# Minibinder mutations against a Miscanthus disease resistance protein domain

Target, a disease resistance N-terminal domain-containing protein from Miscanthus lutarioriparius: MAEAVLLALTKIGSVLADETAKKMLSKLSEKVNNLKDLNDKIELIRMQLTAMNNVIRKIGTVYLTDEVVKGWIGEVRKVAYHVEDVMDKYSYHTLQMEEEWFLKKYFVKASHYVLVFSQIAEVVIKIEKEIKKVIEIKDLWFQPS

Starting binder, 63 residues: DNSYFGFFSPESTRQIFELFEEIREAFEKKAKSPDEEIREAAQEALEELQVNMDKFVEQVKNQ

The two are predicted to dock like this:
């Protein structure tokens, strides 16, 4: 259960630690708002998953006997898998971009990376919406009133 | 499914087209360089831009 969230957090950490990739992306992102905001949104997702992990640790084994809690944890796991998938795509493309920077071909493929990271940015926006729904479910269903 | 996550708003669509046009202008200028290696790289970049423009337009049409 917590493994999916912890793996997603590990991959976010790797993405956010890559300062070279961030600098290259900032050069591409000047005019596309969703691309410009991408790394800030990833940091927000990191904070939200950390909070969800803390809640899961507090729940302990209660999820085994409470269908509402079990359902909520299932939704958290689905979000964690989506985060892991998009972080894998981000890392794959930044590794390619960094290699091409070393070979001085990165600017030749500028349009490719604009398209790819703009697509990744849209996935991150979708994930933010999924997280908002998971938080709302927790607030509505875990409170008796 | 990436098609649900790849929806570009009209604003994002315009911004991406504008950025692609800036990239085109930059490489069209470099395609006139006296340096053969720079001209070849610029031509490769313009070909790459056309491929990505076609992909982008197709995605926008299909979303």
């Amino acid at each position: 259960m917590a493994e999916a969230v912890l793996l997603a957090l590990t991959k976010i950490g790797s993405v956010l630690a890559d300062e070279t990739a961030k600098k290259m992306l900032s050069k591409l992102s000047e005019k596309v708002n969703n691309l410009k905001d991408l790394n800030d949104k990833i940091e927000l997702i990191r904070m939200q998953l950390t909070a969800m992990n803390n809640v899961i640790r507090k729940i302990g084994t209660v999820y085994l006997t409470d269908e509402v809690v079990k359902g909520w944890i299932g939704e958290v796991r689905k979000v964690a898998y989506h985060v892991e998938d998009v972080m894998d795509k981000y890392s794959y493309h930044t590794l390619q971009m960094e290699e091409e920077w070393f070979l001085k071909k990165y600017f030749v493929k500028a349009s490719h990376y604009v398209l790819v990271f703009s697509q990744i940015a849209e996935v991150v926006i979708k994930i933010e919406k999924e997280i908002k729904k998971v938080i709302e479910i927790k607030d509505l269903w875990f409170q008796p009133s | 499914d990436n098609s649900y996550f790849g929806f570009f708003s009209p604003e994002s669509t315009r911004q991406i087209f504008e950025l692609f046009e800036e990239i085109r202008e930059a490489f069209e200028k470099k395609a006139k360089s006296p340096d053969e290696e720079i001209r070849e790289a610029a031509q490769e970049a313009l070909e790459e831009l056309q491929v990505n423009m076609d992909k982008f337009v197709e995605q926008v049409k299909n979303q």

The site is mostly helical, taking in target residues 105–130, parts of 82–89 and a partly looped stretch at 28–34. The binder meets it with an N-terminal loop and two helices. All structures and binding effects here are computed, not measured. Each step mutates the running best, which is initially the starting binder.

## Step 1: L19I

L19, in binder helix 1, rests against target V114. Swapping it for isoleucine is computed to be neutral and is not kept. I19 also reaches target K31 and V32, while binder Q15 and I16 lose their respective contacts there, so gains and losses may cancel.

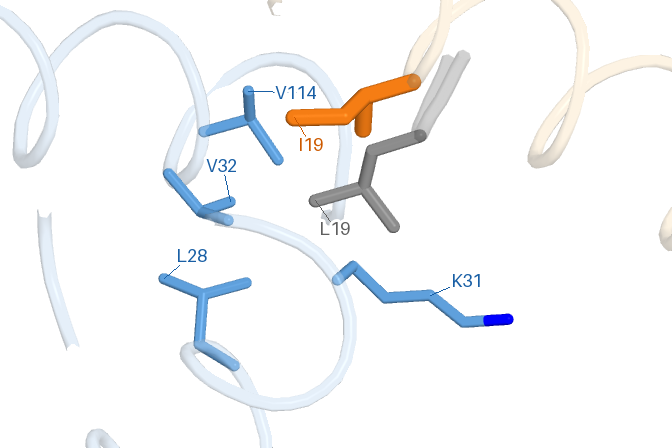
L19I with target L28, K31, V32 and V114; in the close-ups the old side chain is gray, the new one orange and the target blue. In every panel, a dashed line is a polar contact in that particular model; the text counts only contacts that most of the models share.

## Step 2: F8N/N52Y

The binder's loop residue F8 lies against target S118, Q119 and E122. N52, in helix 2, hydrogen-bonds to target S111 and touches H112. The pair is computed to be strongly unfavorable and is dropped. The binder cannot be placed reliably, and either the lost ring or the bulky tyrosine could be responsible.

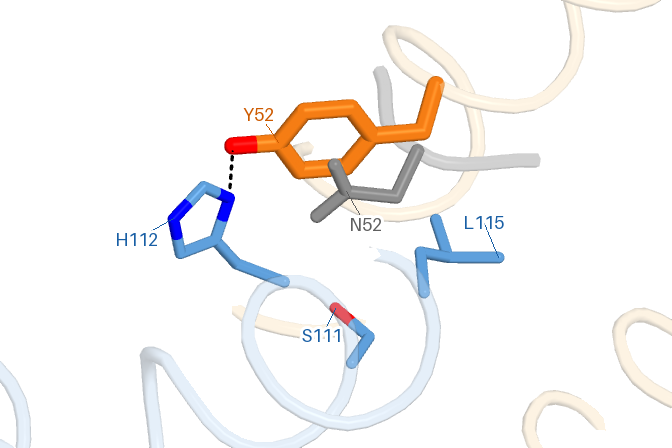
N52Y with target S111, H112 and L115.

## Step 3: F8A

Alanine alone replaces the ring that covers target S118, Q119 and E122. The computed effect is very unfavorable, so F8 stays. No dependable binding mode emerges, which suggests that the ring anchors the loop over an area a methyl group cannot cover.

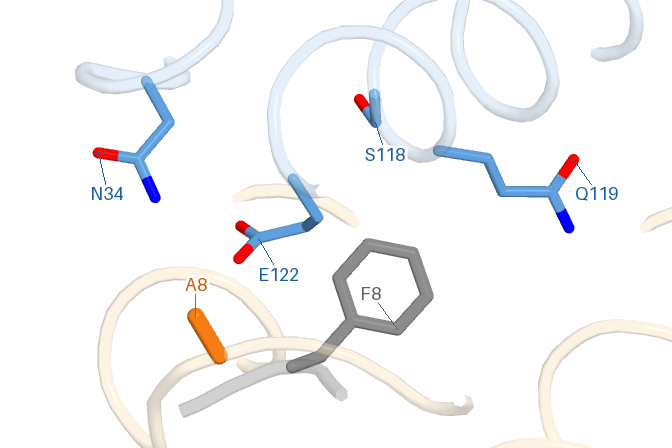
F8A laid onto the earlier design's pose, with target N34, S118, Q119 and E122.

## Step 4: F5M/I23E

Loop residue F5 only grazes target K126, and I23 in helix 1 sits against target A110 and S111. Together the mutations are computed to be unfavorable, and both are discarded. The binder shifts, M5 finds no lasting partner, and E23 hydrogen-bonds to target S111 and the A110/S111 backbone. Those bonds may not repay partly burying a charge, though the effects cannot be separated.

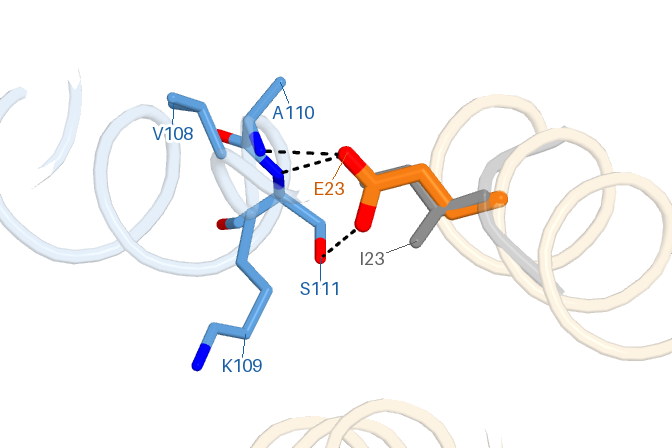
I23E with target V108, K109, A110 and S111, the old binder laid onto the new pose.

## Step 5: F8N/I16Y

F8 covers target S118, Q119 and E122, while I16 in helix 1 contacts target V32. This combination is computed to be highly unfavorable and is set aside. Its placement is uncertain. Given step 3, losing F8 could be explanation enough, so little is learned about Y16.

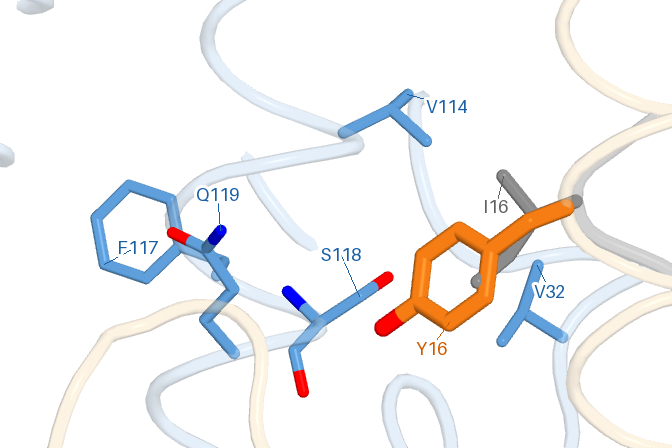
I16Y laid onto the earlier design's pose, with target V32, V114, F117, S118 and Q119.

## Step 6: I16V/N52I

I16 touches target V32, and N52 bonds to target S111 beside H112. The calculation finds the pair strongly unfavorable, leaving the running best unchanged. There is no trustworthy complex to inspect. Valine trims a methyl group and isoleucine removes a polar amide, but this step cannot apportion the damage.

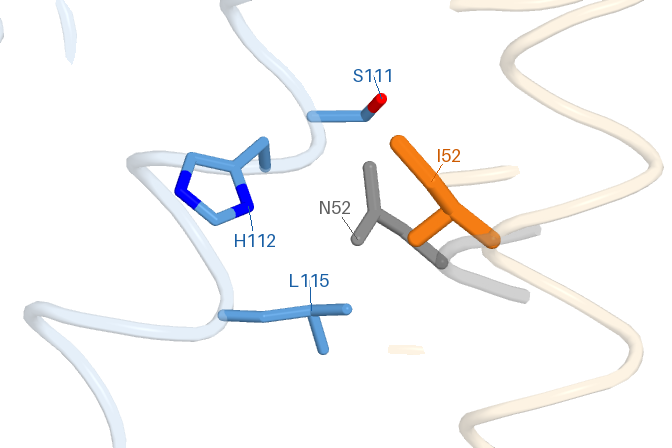
N52I with target S111, H112 and L115.

## Step 7: N52I

Here only the asparagine facing target S111 and H112 changes. By itself, N52I is computed to be severely unfavorable and is rejected. The binder again lacks a reliable position, so this mutation could account for step 6. Isoleucine cannot make the side-chain hydrogen bond, and its branched shape may also fit poorly.

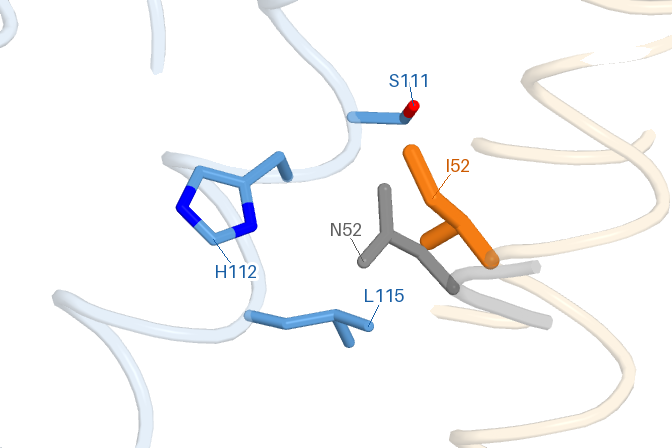
N52I alone, with target S111, H112 and L115.

## Step 8: F5W

F5 has only a glancing contact with target K126. Tryptophan in its place is computed to be favorable and enters the running best. W5 hydrogen-bonds to target D85 and nestles against V86, K89, Q119, I120 and V123. The indole probably suits this patch because it offers both a broad nonpolar face and an NH donor.

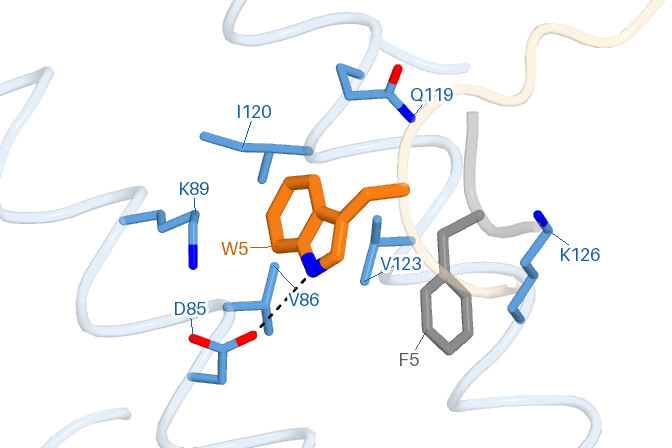
F5W with target D85, V86, K89, Q119, I120, V123 and K126.

## Step 9: E11D/S12T

In helix 1 of the running best, E11 hydrogen-bonds to target N33, and S12 to target N34 and E122. The computed result is favorable, and both mutations carry forward. D11 has no persistent contact, whereas T12 keeps both bonds and adds packing against E122. Threonine's extra methyl is a plausible cause, although neither mutation is tested alone.

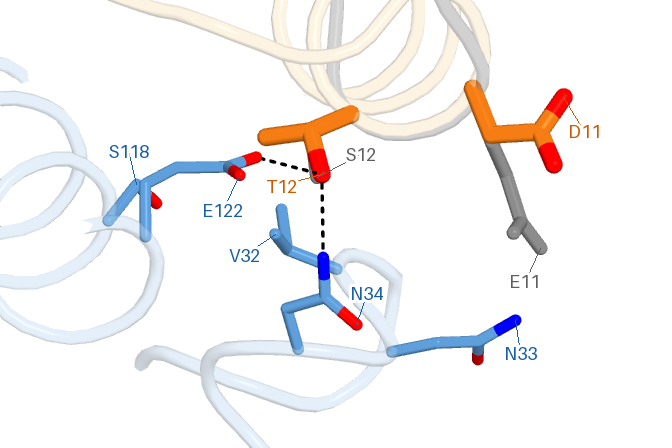
S12T and E11D with target V32, N33, N34, S118 and E122.

## Step 10: F7H/E40R

Loop residue F7 leans on target K126, and its backbone hydrogen-bonds to target Q119. E40 in helix 2 has no regular partner. The pair is computed to be unfavorable and is not adopted. H7 merely brushes target E122, and R40 stays free. Binder G6 and S9 also lose backbone bonds to the target, hinting that the phenyl ring helps seat the loop.

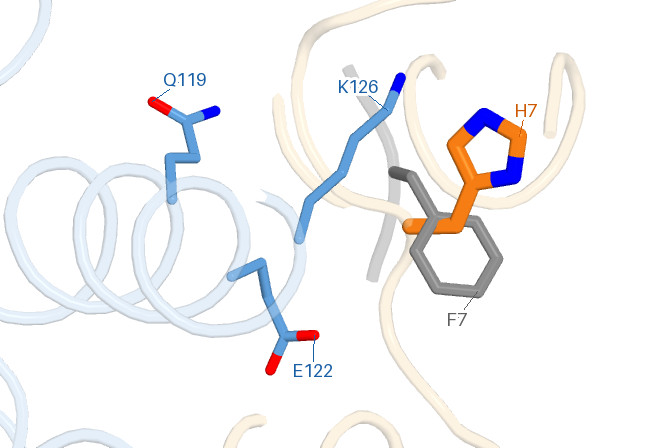
F7H with target Q119, E122 and K126.

## Step 11: F7H/N52I

These mutations remove the ring against target K126 and the amide bonded to target S111. A strongly unfavorable effect is computed, so neither is retained. The binding mode is unresolved, as with N52I alone, which obscures any contribution from H7.

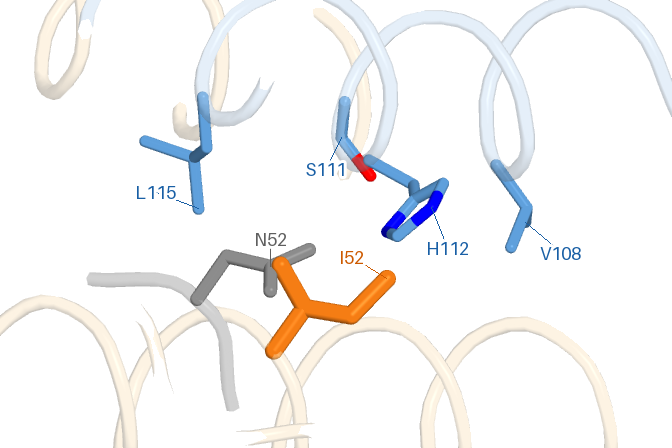
N52I with target V108, S111, H112 and L115.

## Step 12: L19T/A26K

L19 now contacts target K31 and V114, while A26, further along helix 1, makes no consistent contact. This pair is computed to be favorable and joins the running best. T19 still touches V114 and gains a hydrogen bond to target S29, while K26 remains unengaged. Threonine's hydroxyl and methyl may suit this mixed surface, but an indirect benefit from K26 is possible.

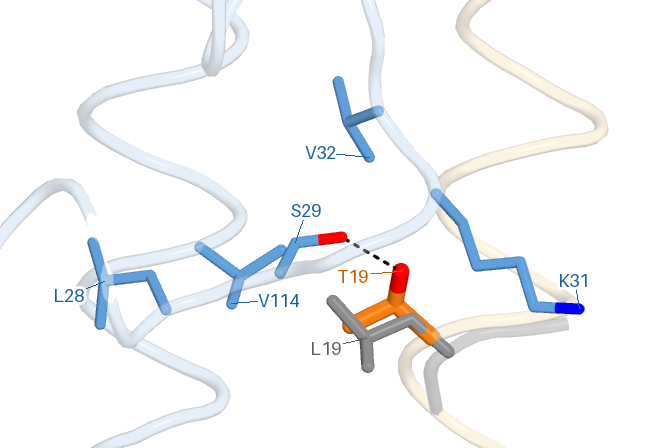
L19T with target L28, S29, K31, V32 and V114.

## Step 13: D1S/I16V

The binder's terminal D1 skims target H82, and I16 now rests on target S118. The pair is computed to make little difference and is not kept. S1 has no stable contact, and V16 lightly touches target V32, V114 and S118. Neither original side chain appears essential.

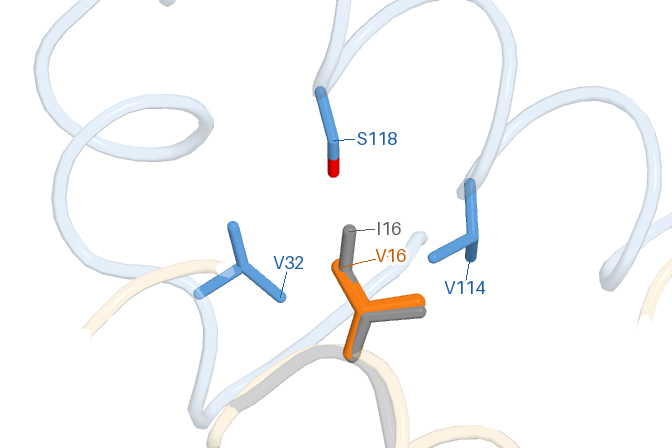
I16V with target V32, V114 and S118.

## Step 14: F27Y

F27 in helix 1 lies against target F107. Tyrosine is computed to be neither favorable nor unfavorable, so F27 remains. Y27 hydrogen-bonds to the backbone of F107, apparently an even trade for the nonpolar contact.

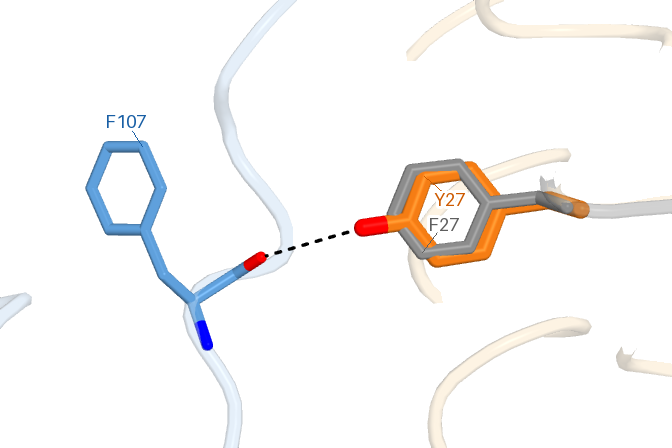
F27Y with target F107.

## Step 15: G6P/E22R

The backbone of loop residue G6 hydrogen-bonds to target Q119, and E22 in helix 1 forms a salt bridge with target K31. Changing both is computed to be very unfavorable, and the variant is dropped. P6 meets target E122 and V123, but the bonds from binder W5 to target D85 and binder F7 to target Q119 disappear. R22 touches K31 without the salt bridge. Proline, rigid and lacking a backbone NH, may distort the loop, and the charge reversal may add to the cost.

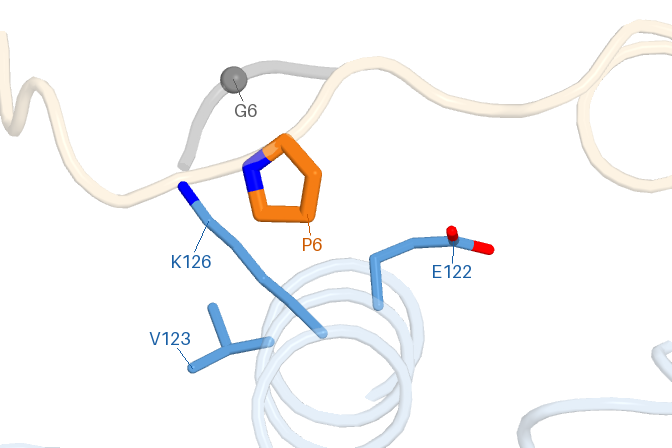
G6P with target E122, V123 and K126, the old binder laid onto the new pose.

## Step 16: L49I/F56N

In helix 2, L49 contacts target S111 and F56 covers target L115. The double mutation is computed to be strongly unfavorable and goes no further. Both replacements only graze those partners, and distant binder W5 loses target D85 and V86. Weaker hydrophobic packing may unsettle the whole interface, though neither mutation is isolated.

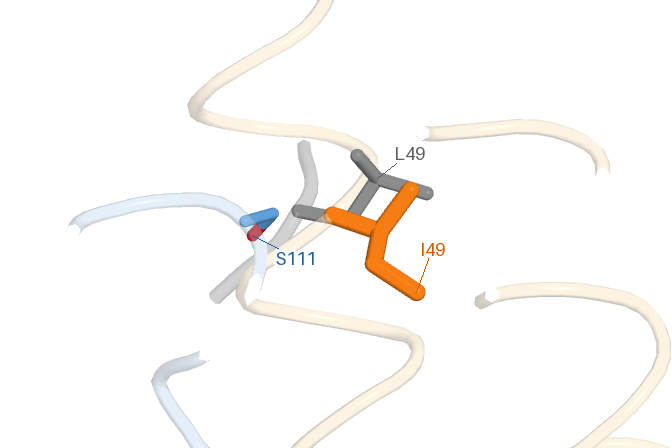
L49I with target S111.

## Step 17: F7K/N52L

F7 engages target Q119 and K126, and N52 bonds to target S111. For this pair the computed effect is highly unfavorable, and the running best stands. K7 scarcely reaches target E122. L52 fits against target S111, H112 and L115 but makes no hydrogen bond. Both changes echo earlier losses at these positions, so either may contribute.

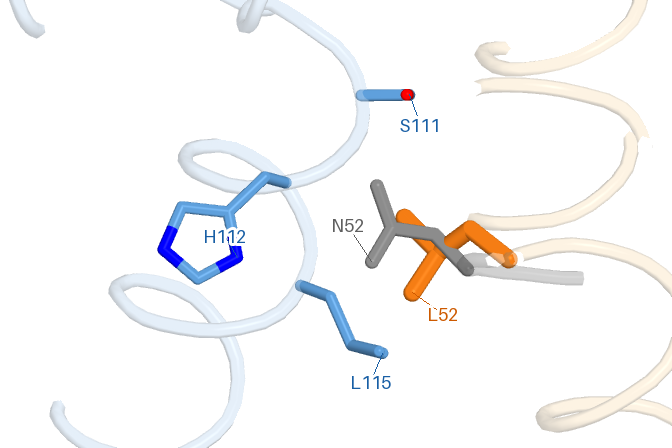
N52L with target S111, H112 and L115.

## The resulting design

The best design carries F5W/E11D/S12T/L19T/A26K: DNSYWGFFSPDTTRQIFETFEEIREKFEKKAKSPDEEIREAAQEALEELQVNMDKFVEQVKNQ

Its interface is confidently modelled, and its predicted binding is far better than the starting binder's.

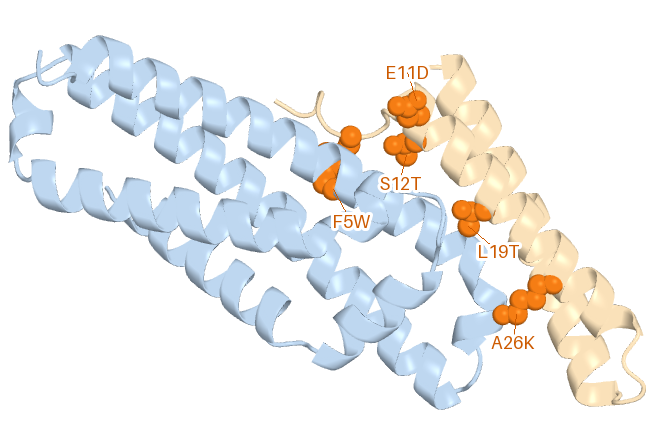
The final complex, with the target pale blue, the binder pale orange and side chains that differ from the start as orange spheres.

## What the target wants from a binder

The predictions favor an aromatic binder loop. The clearest evidence supports tryptophan at 5, reaching target D85 and the V86/I120/V123 patch, and phenylalanine at 8, over target S118 and Q119. Paired mutations also support keeping G6 and F7, whose backbones bond to target Q119. Binder Y4, never mutated, adds bonds to target H82 and E130.

In helix 1, the predictions favor threonine at 12 and 19, bonding to target N34/E122 and S29 respectively, though each arrived with a second mutation. Binder E22 pairs with target K31, and positions 16 and 27 appear to tolerate conservative swaps. In helix 2, asparagine at 52 is preferred beside target S111, flanked by hydrophobic L49 and F56.

The main things to avoid are shrinking F8 and putting isoleucine or, less certainly, another bulky residue at 52. Proline at 6, polar replacements at 7, 23 or 56 and a positive charge at 22 are also suspect, though each appears only in unfavorable pairs.